Designing a minibinder against a bacterial glycosyl transferase family 28 protein

How can one small protein match both an oily helix and a patch of charged and hydrogen-bonding groups? Nonpolar side chains favor burial, while polar ones need new partners to replace the water they lose. This site, on a bacterial glycosyl transferase family 28 C-terminal domain-containing protein, presents both kinds of surface.

The target sequence is: MIFVVLGTHELPFTRLLREVEKQIISGNIKEEVIVQQGHTPYESPHMNMMTFTSYEEMERLYREASMIITHGGTGSITTGAKMGKKMIAAPRLMKYGEHNDDHQLEIVQQFEKTGHILAWYENEDFSEVLKKAKQFEPVPFVSGNDEIISIVRSFIDKHA

The starting binder, with 70 residues and three helices, is: DDDERSAERLKDALILSAETLEEMEENLREYREIVERHFGAGSPAARLFGEIADRALAQARSYYRDYYDR

The predicted pose of the binder on its target:
Amino acid sequence: MIFVVLGTHELPFTRLLREVEKQIISGNIKEEVIVQQGHTPYESPHMNMMTFTSYEEMERLYREASMIITHGGTGSITTGAKMGKKMIAAPRLMKYGEHNDDHQLEIVQQFEKTGHILAWYENEDFSEVLKKAKQFEPVPFVSGNDEIISIVRSFIDKHA
Amino acid sequence: DDDERSAERLKDALILSAETLEEMEENLREYREIVERHFGAGSPAARLFGEIADRALAQARSYYRDYYDR
Repeated sequence: MIFVVLGTHELPFTRLLREVEKQIISGNIKEEVIVQQGHTPYESPHMNMMTFTSYEEMERLYREASMIITHGGTGSITTGAKMGKKMIAAPRLMKYGEHNDDHQLEIVQQFEKTGHILAWYENEDFSEVLKKAKQFEPVPFVSGNDEIISIVRSFIDKHA
Repeated sequence: DDDERSAERLKDALILSAETLEEMEENLREYREIVERHFGAGSPAARLFGEIADRALAQARSYYRDYYDR
């Protein structure tokens, strides 16, 4: 099953849901699609919609998903990355009324650069990103704690 | 410039260390304590690390603002 995560932001992200629905109708997505829509008002006979659910149910859906499609929220991305999940992230953009600024663009670009996710940017063909996803192997998530320890050790050594 | 690079590096590592803002803040507090134990809490080195950590945290918090708006 494919899990779609829109997070908790109050502004709508209908642009992503319309695109996912389009891919279902065109036959590019054949798996069951479950959507955590949050505050986004959207209805579809092709997708199982929920507004919010328990932490336990969110974790279950993440673990069962063959692929995650998510907004550009750091928490949503890191949750899936820790589980080794294949993910496509789409940044919410201010010009579409999806966010109060464009900071999710920076978040998505960062995680794409490190190889943890695939990105869907505006003006890109989502079907091409889906094709990439079939062969995409995310870089294994390594906790930032090891890097923090390295930074602390270097600081202590430098100032000893 | 070295402090700015250290803060940027620490910011990136903090973002990859935690799923929540609260977890990230707690992780950073623990590492500040390690530095303070090593040099002494009032020492110039501990104060410098505190400045680097504060800057890194301020930058990293923006990455969590959408997920943790309560």

However plausible they look, all the structures and binding effects here are computed, and none is measured. Each variant is made from the current lead, initially the starting binder, and compared with it. Mutations always refer to the binder.

1. Problem: In helix 3, A45 grazes target F155 and H159, while Y63 lies against target T74 and I107, with a backbone hydrogen bond to T74. What does A45E+Y63F do? Solution: Predicted binding is about the same. E45 rests on target H159, and F63 keeps the backbone bond while touching target I107 and Q110, so the tyrosine hydroxyl seems dispensable.

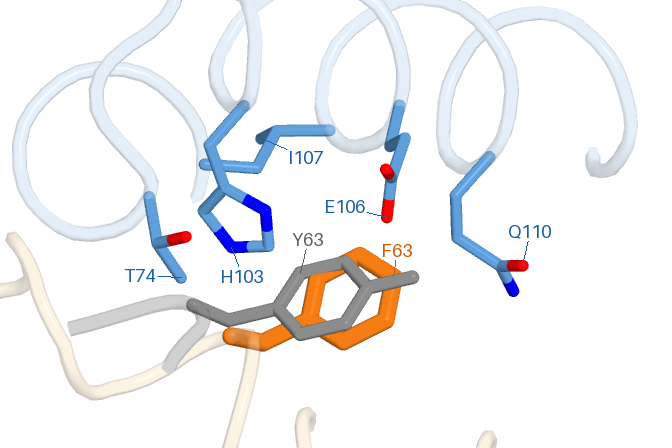
Y63F near target T74, I107 and Q110, with the old side chain gray, the new one orange and target residues blue. Here and below, any dashes link polar atoms that lie close in one sampled model; only those that persist from model to model count as bonds in the text.

2. Problem: Y63 sits on target T74 and I107, and R65 forms a salt bridge with target D101. How does Y63L+R65K fare? Solution: It scores about level with the current lead. L63 keeps the backbone bond and meets target I107 and Q110, while K65 preserves the bridge and touches target H103. Each replacement apparently supplies the chemistry its position needs.

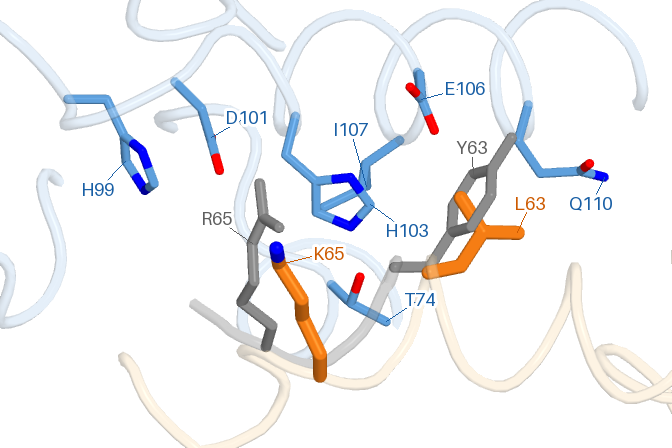
Y63L and R65K beside target T74, D101, H103 and I107.

3. Problem: R9 in helix 1 pairs with target E147, hydrogen-bonds to S150 and leans on I151. D69, in the binder's tail, brushes target T8. What follows from R9P+D69N? Solution: Predicted binding is far weaker, and the binder cannot be placed reliably. Proline lacks both arginine's charge and a backbone amide hydrogen, so it may disrupt the helix as well as the contacts, though D69N could contribute.

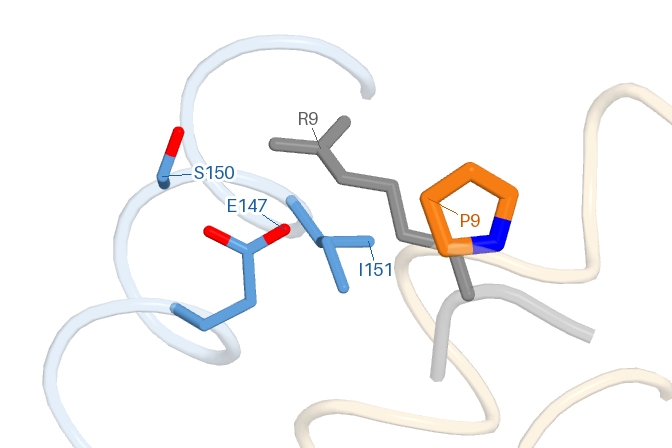
R9P, overlaid on the earlier pose, with target E147, S150 and I151.

4. Problem: R9 contacts target E147, S150 and I151, and I52 in helix 3 touches target F155. What about R9Q+I52V? Solution: Computed binding goes down sharply, with no dependable model of the complex. Glutamine cannot form a salt bridge and valine has less reach, but this pair does not reveal which loss matters.

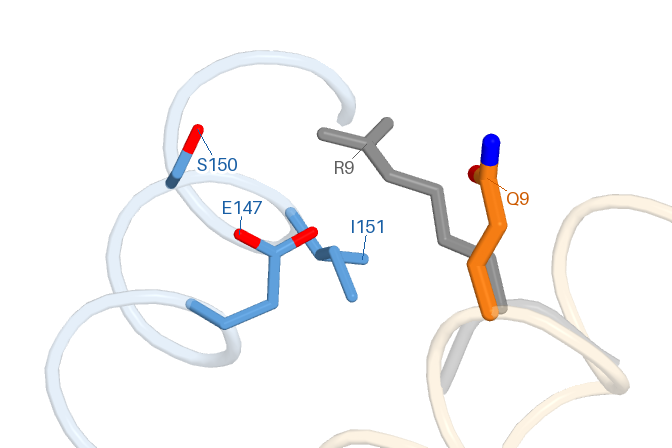
R9Q with target E147, S150 and I151.

5. Problem: E8 in helix 1 has no lasting partner, while Y31 in helix 2 covers target I148, I149 and V152. Does E8D+Y31Q change anything? Solution: The predicted effect is roughly neutral. D8 remains free, Q31 retains target I148 and V152, and binder S17 gains target N145. Glutamine's methylene groups may provide enough packing without a ring.

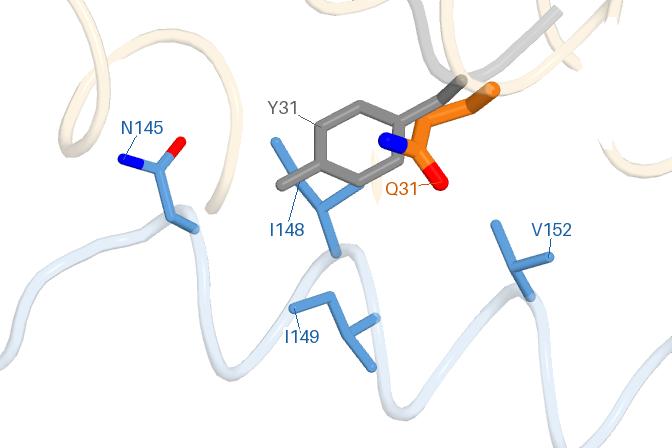
Y31Q beside target N145, I148, I149 and V152.

6. Problem: Along helix 2 from Y31 and its nonpolar partners, F39 meets target F155, I156 and H159. Where does Y31Q+F39L land? Solution: Computed binding hardly moves. Q31 behaves as before, and L39 keeps the ring's partners while adding target A160. An aliphatic side chain appears adequate here.

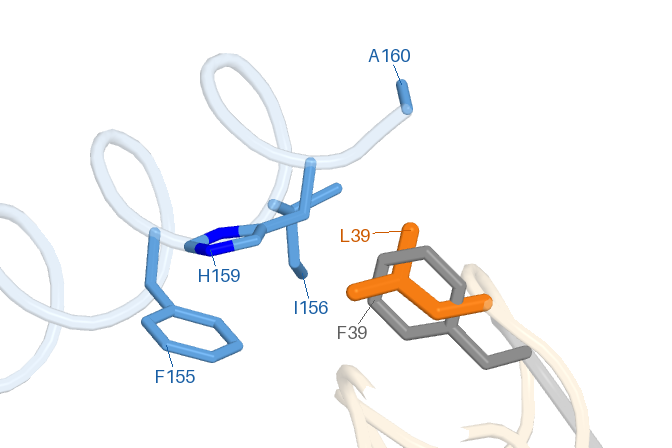
F39L with target F155, I156, H159 and A160.

7. Problem: F49 in helix 3 rests against target V152 and F155, and D69 skims target T8. What is the effect of F49D+D69H? Solution: The predicted effect is strongly negative, and no trustworthy pose emerges. Burying a carboxylate among nonpolar groups is a plausible cause, although the tail mutation is not tested separately.

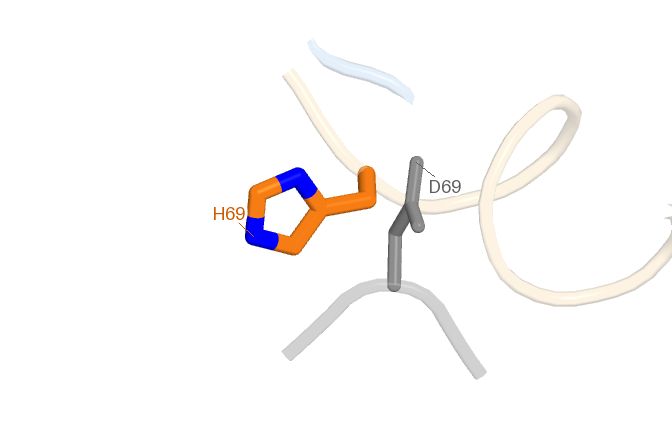
D69H, overlaid on the earlier pose, with no target residue near enough to draw.

8. Problem: S62 in helix 3 just reaches target H103, and its neighbor Y63 contacts target T74 and I107. How does S62Y+Y63L compare? Solution: It scores above the current lead, and both mutations are carried forward. Y62 lies against target H103 and E106 and hydrogen-bonds to E106, while L63 repeats its contacts from variant 2. Binder R70 also gains a backbone bond to target T8. The pair probably covers this polar patch more fully.

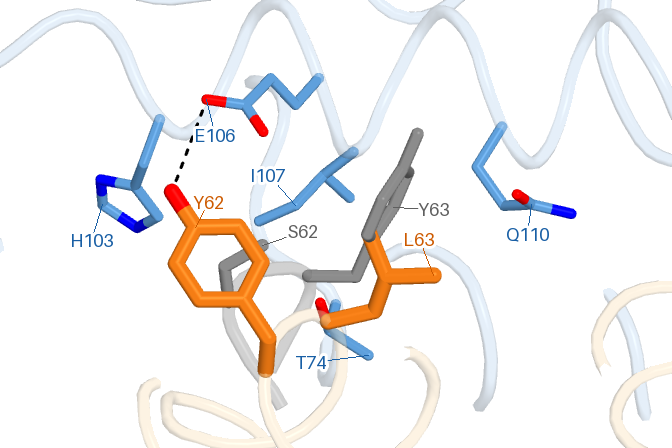
S62Y and Y63L among target T74, H103, E106, I107 and Q110.

9. Problem: D12 in helix 1 hydrogen-bonds to target Q110 and pairs with K113, while Y31 still covers target I148, I149 and V152. What happens with D12W+Y31Q? Solution: This variant is predicted to bind far more tightly and becomes the current lead. W12 spreads over target E106, I107 and Q110, Q31 keeps target I148 and V152, and binder K11 trades the like charge of target K113 for a salt bridge with E106. Burial of the broad indole and the rearranged charges may both help, though neither mutation is tested alone.

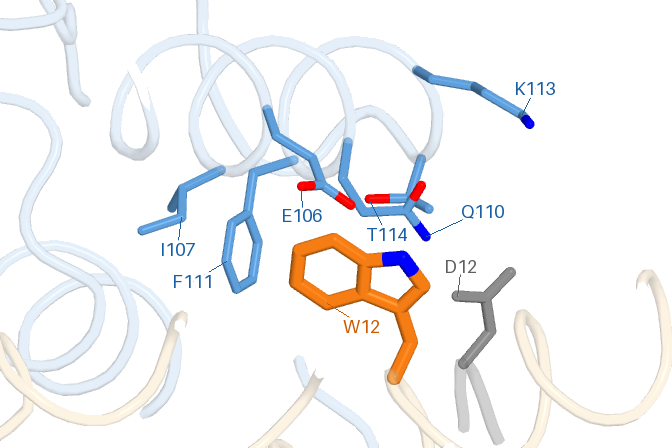
D12W with target E106, I107, Q110 and K113.

10. Problem: L10 in helix 1 nestles against target I148 and I151, as F49 does against target V152 and F155. What comes of L10F+F49Y? Solution: It scores far below the current lead. Both new residues keep those partners, and binder I52 loses target F155 while other contacts form. The contacts do not explain so large a drop, though crowding is possible.

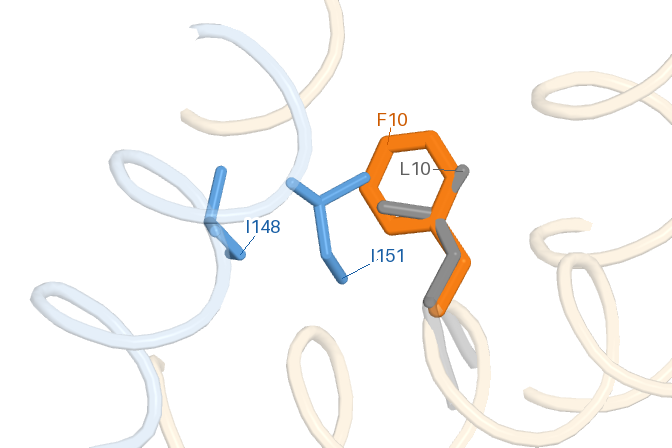
L10F beside target I148 and I151.

11. Problem: R9 bridges to target E147 and touches I151, while the terminal R70 touches target Y55 and hydrogen-bonds to T79. How does R9Q+R70Y do? Solution: Predicted binding is essentially unchanged. Q9 loses the bridge, and Y70 settles against the target's Y55, M58, Y62 and T79. Either the new packing offsets a loss, or the bridge matters little in this design.

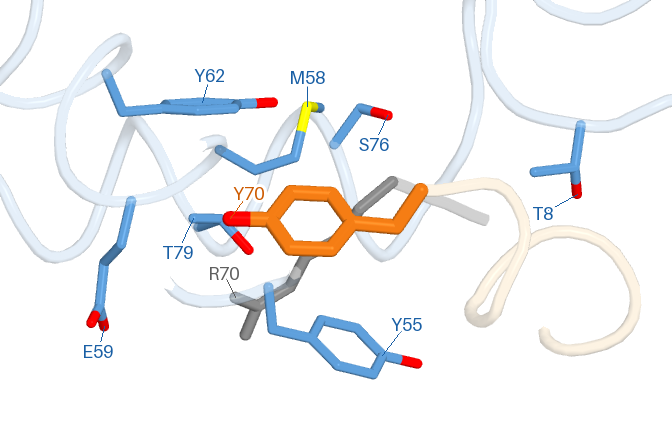
R70Y among the target's Y55, M58, Y62 and T79.

12. Problem: F39 contacts target F155, I156 and H159, with A45 at the fringe of the same patch. What should we expect from F39L+A45P? Solution: Computed binding falls steeply, leaving no reliable pose. Since L39 is tolerated in variant 6, distortion of helix 3 by proline is a reasonable but unproven explanation.

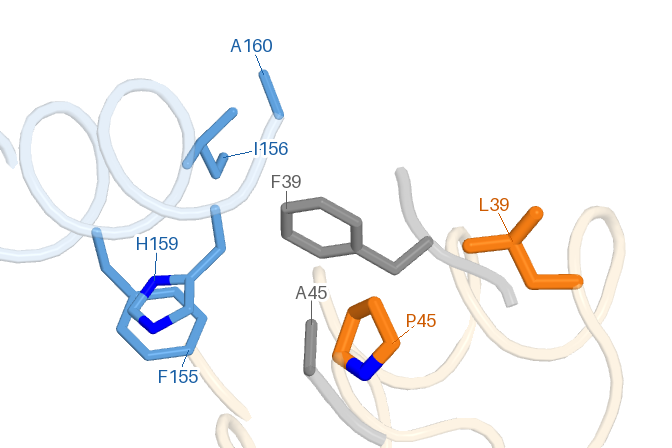
F39L and A45P, overlaid on the earlier pose, near target F155, I156 and H159.

13. Problem: A13 in helix 1 fits against target E147 and I148. D66 in helix 3 touches target G73 and hydrogen-bonds to H103 and Q104. What does A13L+D66T bring? Solution: The variant is predicted to bind far more weakly, and its placement is uncertain. Leucine may be too large for alanine's space, threonine may fail to replace the carboxylate's bonds, or both.

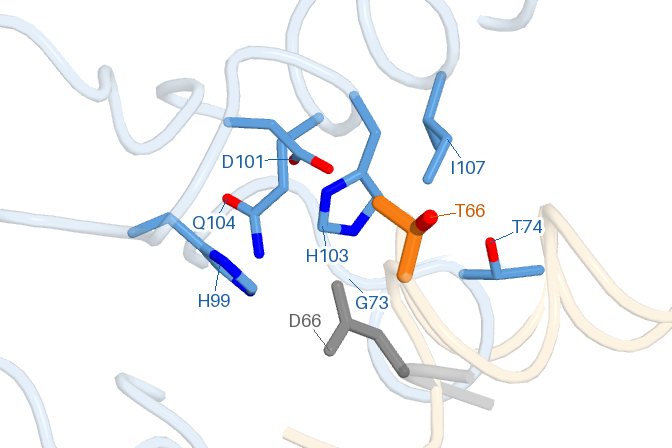
D66T, overlaid on the earlier pose, with target G73, H99, H103 and Q104.

14. Problem: S6 in helix 1 makes no consistent contact, and F39 lies on target F155, I156 and H159. What about S6I+F39L? Solution: Predicted binding is stronger, and both mutations enter the current lead. I6 lightly touches target I151 and F155, and L39 again adds target A160. Binder V35 and A45 gain target I156 and H159 respectively, although I52 loses target F155. Together the mutations may seat the binder better along the nonpolar helix.

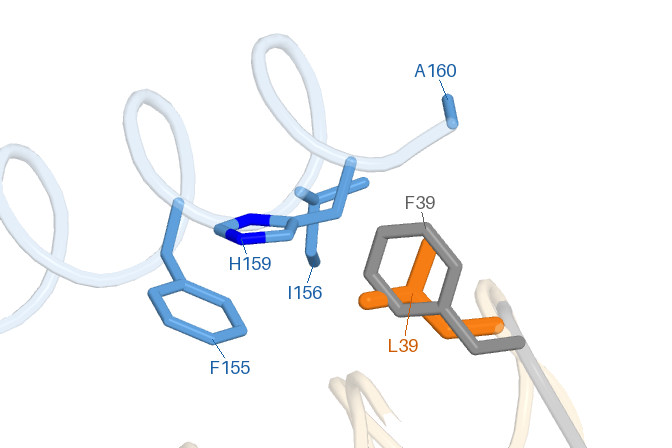
F39L beside target F155, I156, H159 and A160.

15. Problem: L14 in helix 1 touches target I148, and L48 in helix 3 touches target F155. How does L14K+L48M fare? Solution: The predicted effect is large and negative. Both contacts survive, but binder L16, E19 and Y62 lose polar links to target G144, K82 and D101 respectively. A charge in nonpolar surroundings, or the more flexible methionine, may shift the binder as a whole.

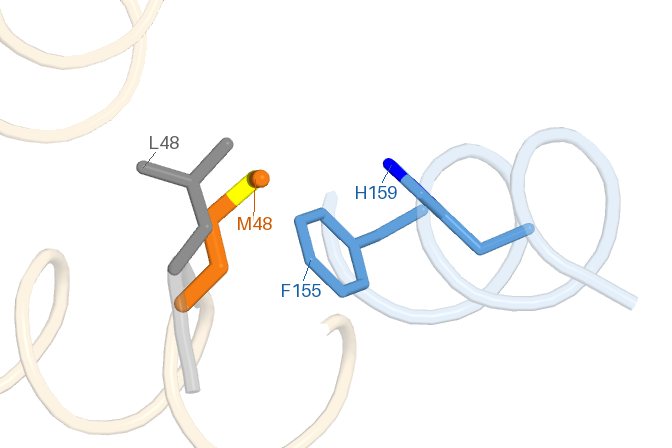
L48M with target F155 and H159.

16. Problem: L48 rests on target F155, while Y62 now hydrogen-bonds to target D101 and lies against H103. What does L48F+Y62F do? Solution: It scores about the same as the current lead. F48 keeps target F155, and F62 keeps target H103 without the hydrogen bond. The ring at 62 may matter more than its hydroxyl.

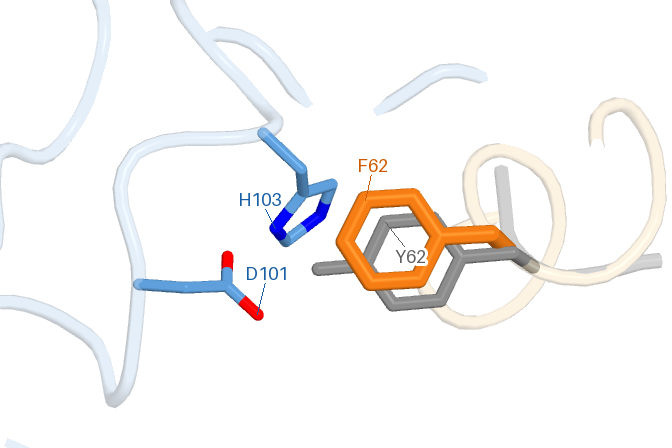
Y62F beside target D101 and H103.

17. Problem: In helix 3, Y64 has no stable partner at this stage, and R65 pairs with target D101 and hydrogen-bonds to H103. Where does Y64M+R65K land? Solution: Computed binding goes up, making this the current lead. M64 reaches target T74, K65 keeps the salt bridge and still touches target H103, and binder Y62 and D66 add packing against target D101 and H99 respectively. The slimmer side chains may together let the helix fit more closely.

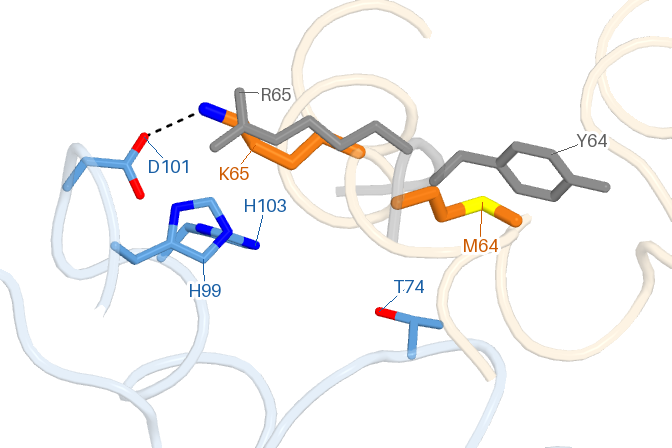
Y64M and R65K with target T74, H99, D101 and H103.

18. Problem: R9 pairs with target E147 and touches I151, and D66 hydrogen-bonds to target H99, H103 and Q104. What follows from R9K+D66Y? Solution: Predicted binding is much weaker. K9 retains only target I151, Y66 finds no steady partner, and binder D2 loses its bridge to target K158. A bulky ring probably cannot replace aspartate in that polar network, although R9K may share the cost.

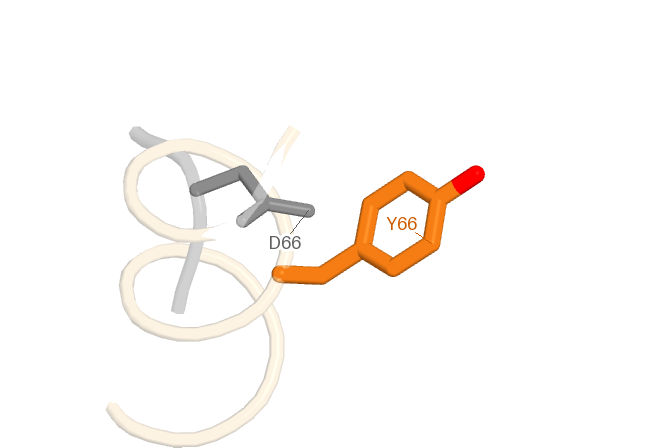
D66Y, with the old binder overlaid on the new pose and no target residue near enough to draw.

19. Problem: Y62 contacts target D101 and H103, hydrogen-bonding to the former. D69 now lies against target G7 and T8, with a hydrogen bond to T8 and a backbone bond to H71. What is the effect of Y62F+D69E? Solution: Computed binding holds about steady, so the current lead stays. F62 keeps its packing, and E69 touches target T8 and H9, bonding backbone to backbone with T8. The hydroxyl again seems optional, and the tail appears to accommodate a longer acid.

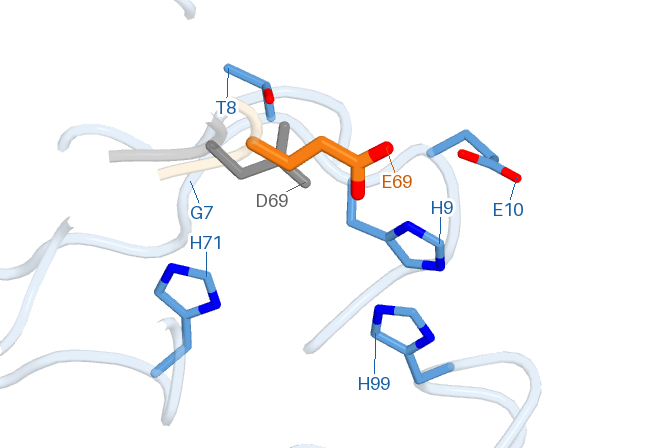
D69E near target G7, T8, H9 and H71.

The best design overall carries S6I+D12W+Y31Q+F39L+S62Y+Y63L+Y64M+R65K and is predicted to bind far more tightly than the start. Its sequence is: DDDERIAERLKWALILSAETLEEMEENLREQREIVERHLGAGSPAARLFGEIADRALAQARYLMKDYYDR

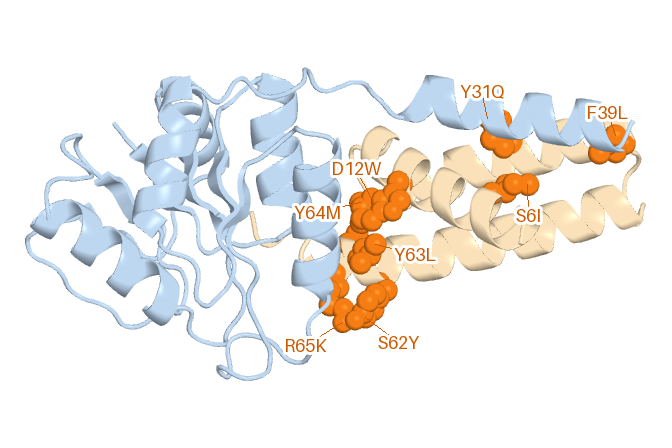
The final complex, with the target pale blue, the binder pale orange and side chains that differ from the start as orange spheres.

What, then, does this target want? Along its helix bearing I148, I151, V152, F155 and I156, the predictions favor closely fitted nonpolar binder residues: L10, a small A13, V35, L39, L48 and F49, with I6 at the edge. Position 31 accepts glutamine or tyrosine. Around target H103, E106, I107 and Q110, they favor tryptophan at binder position 12, an aromatic ring at 62 and a hydrophobic residue at 63, with M64 nearby on target T74.

At the polar patch, the predictions favor a positive charge at binder position 65 for target D101, aspartate at 66 for target H99, H103 and Q104, and an acid at 69 near target T8. They disfavor variants with proline in a helix, charge at 14 or 49, extra bulk at 10, 13 or 49, or a replacement for D66. Because the mutations come in pairs, each of these preferences remains an inference.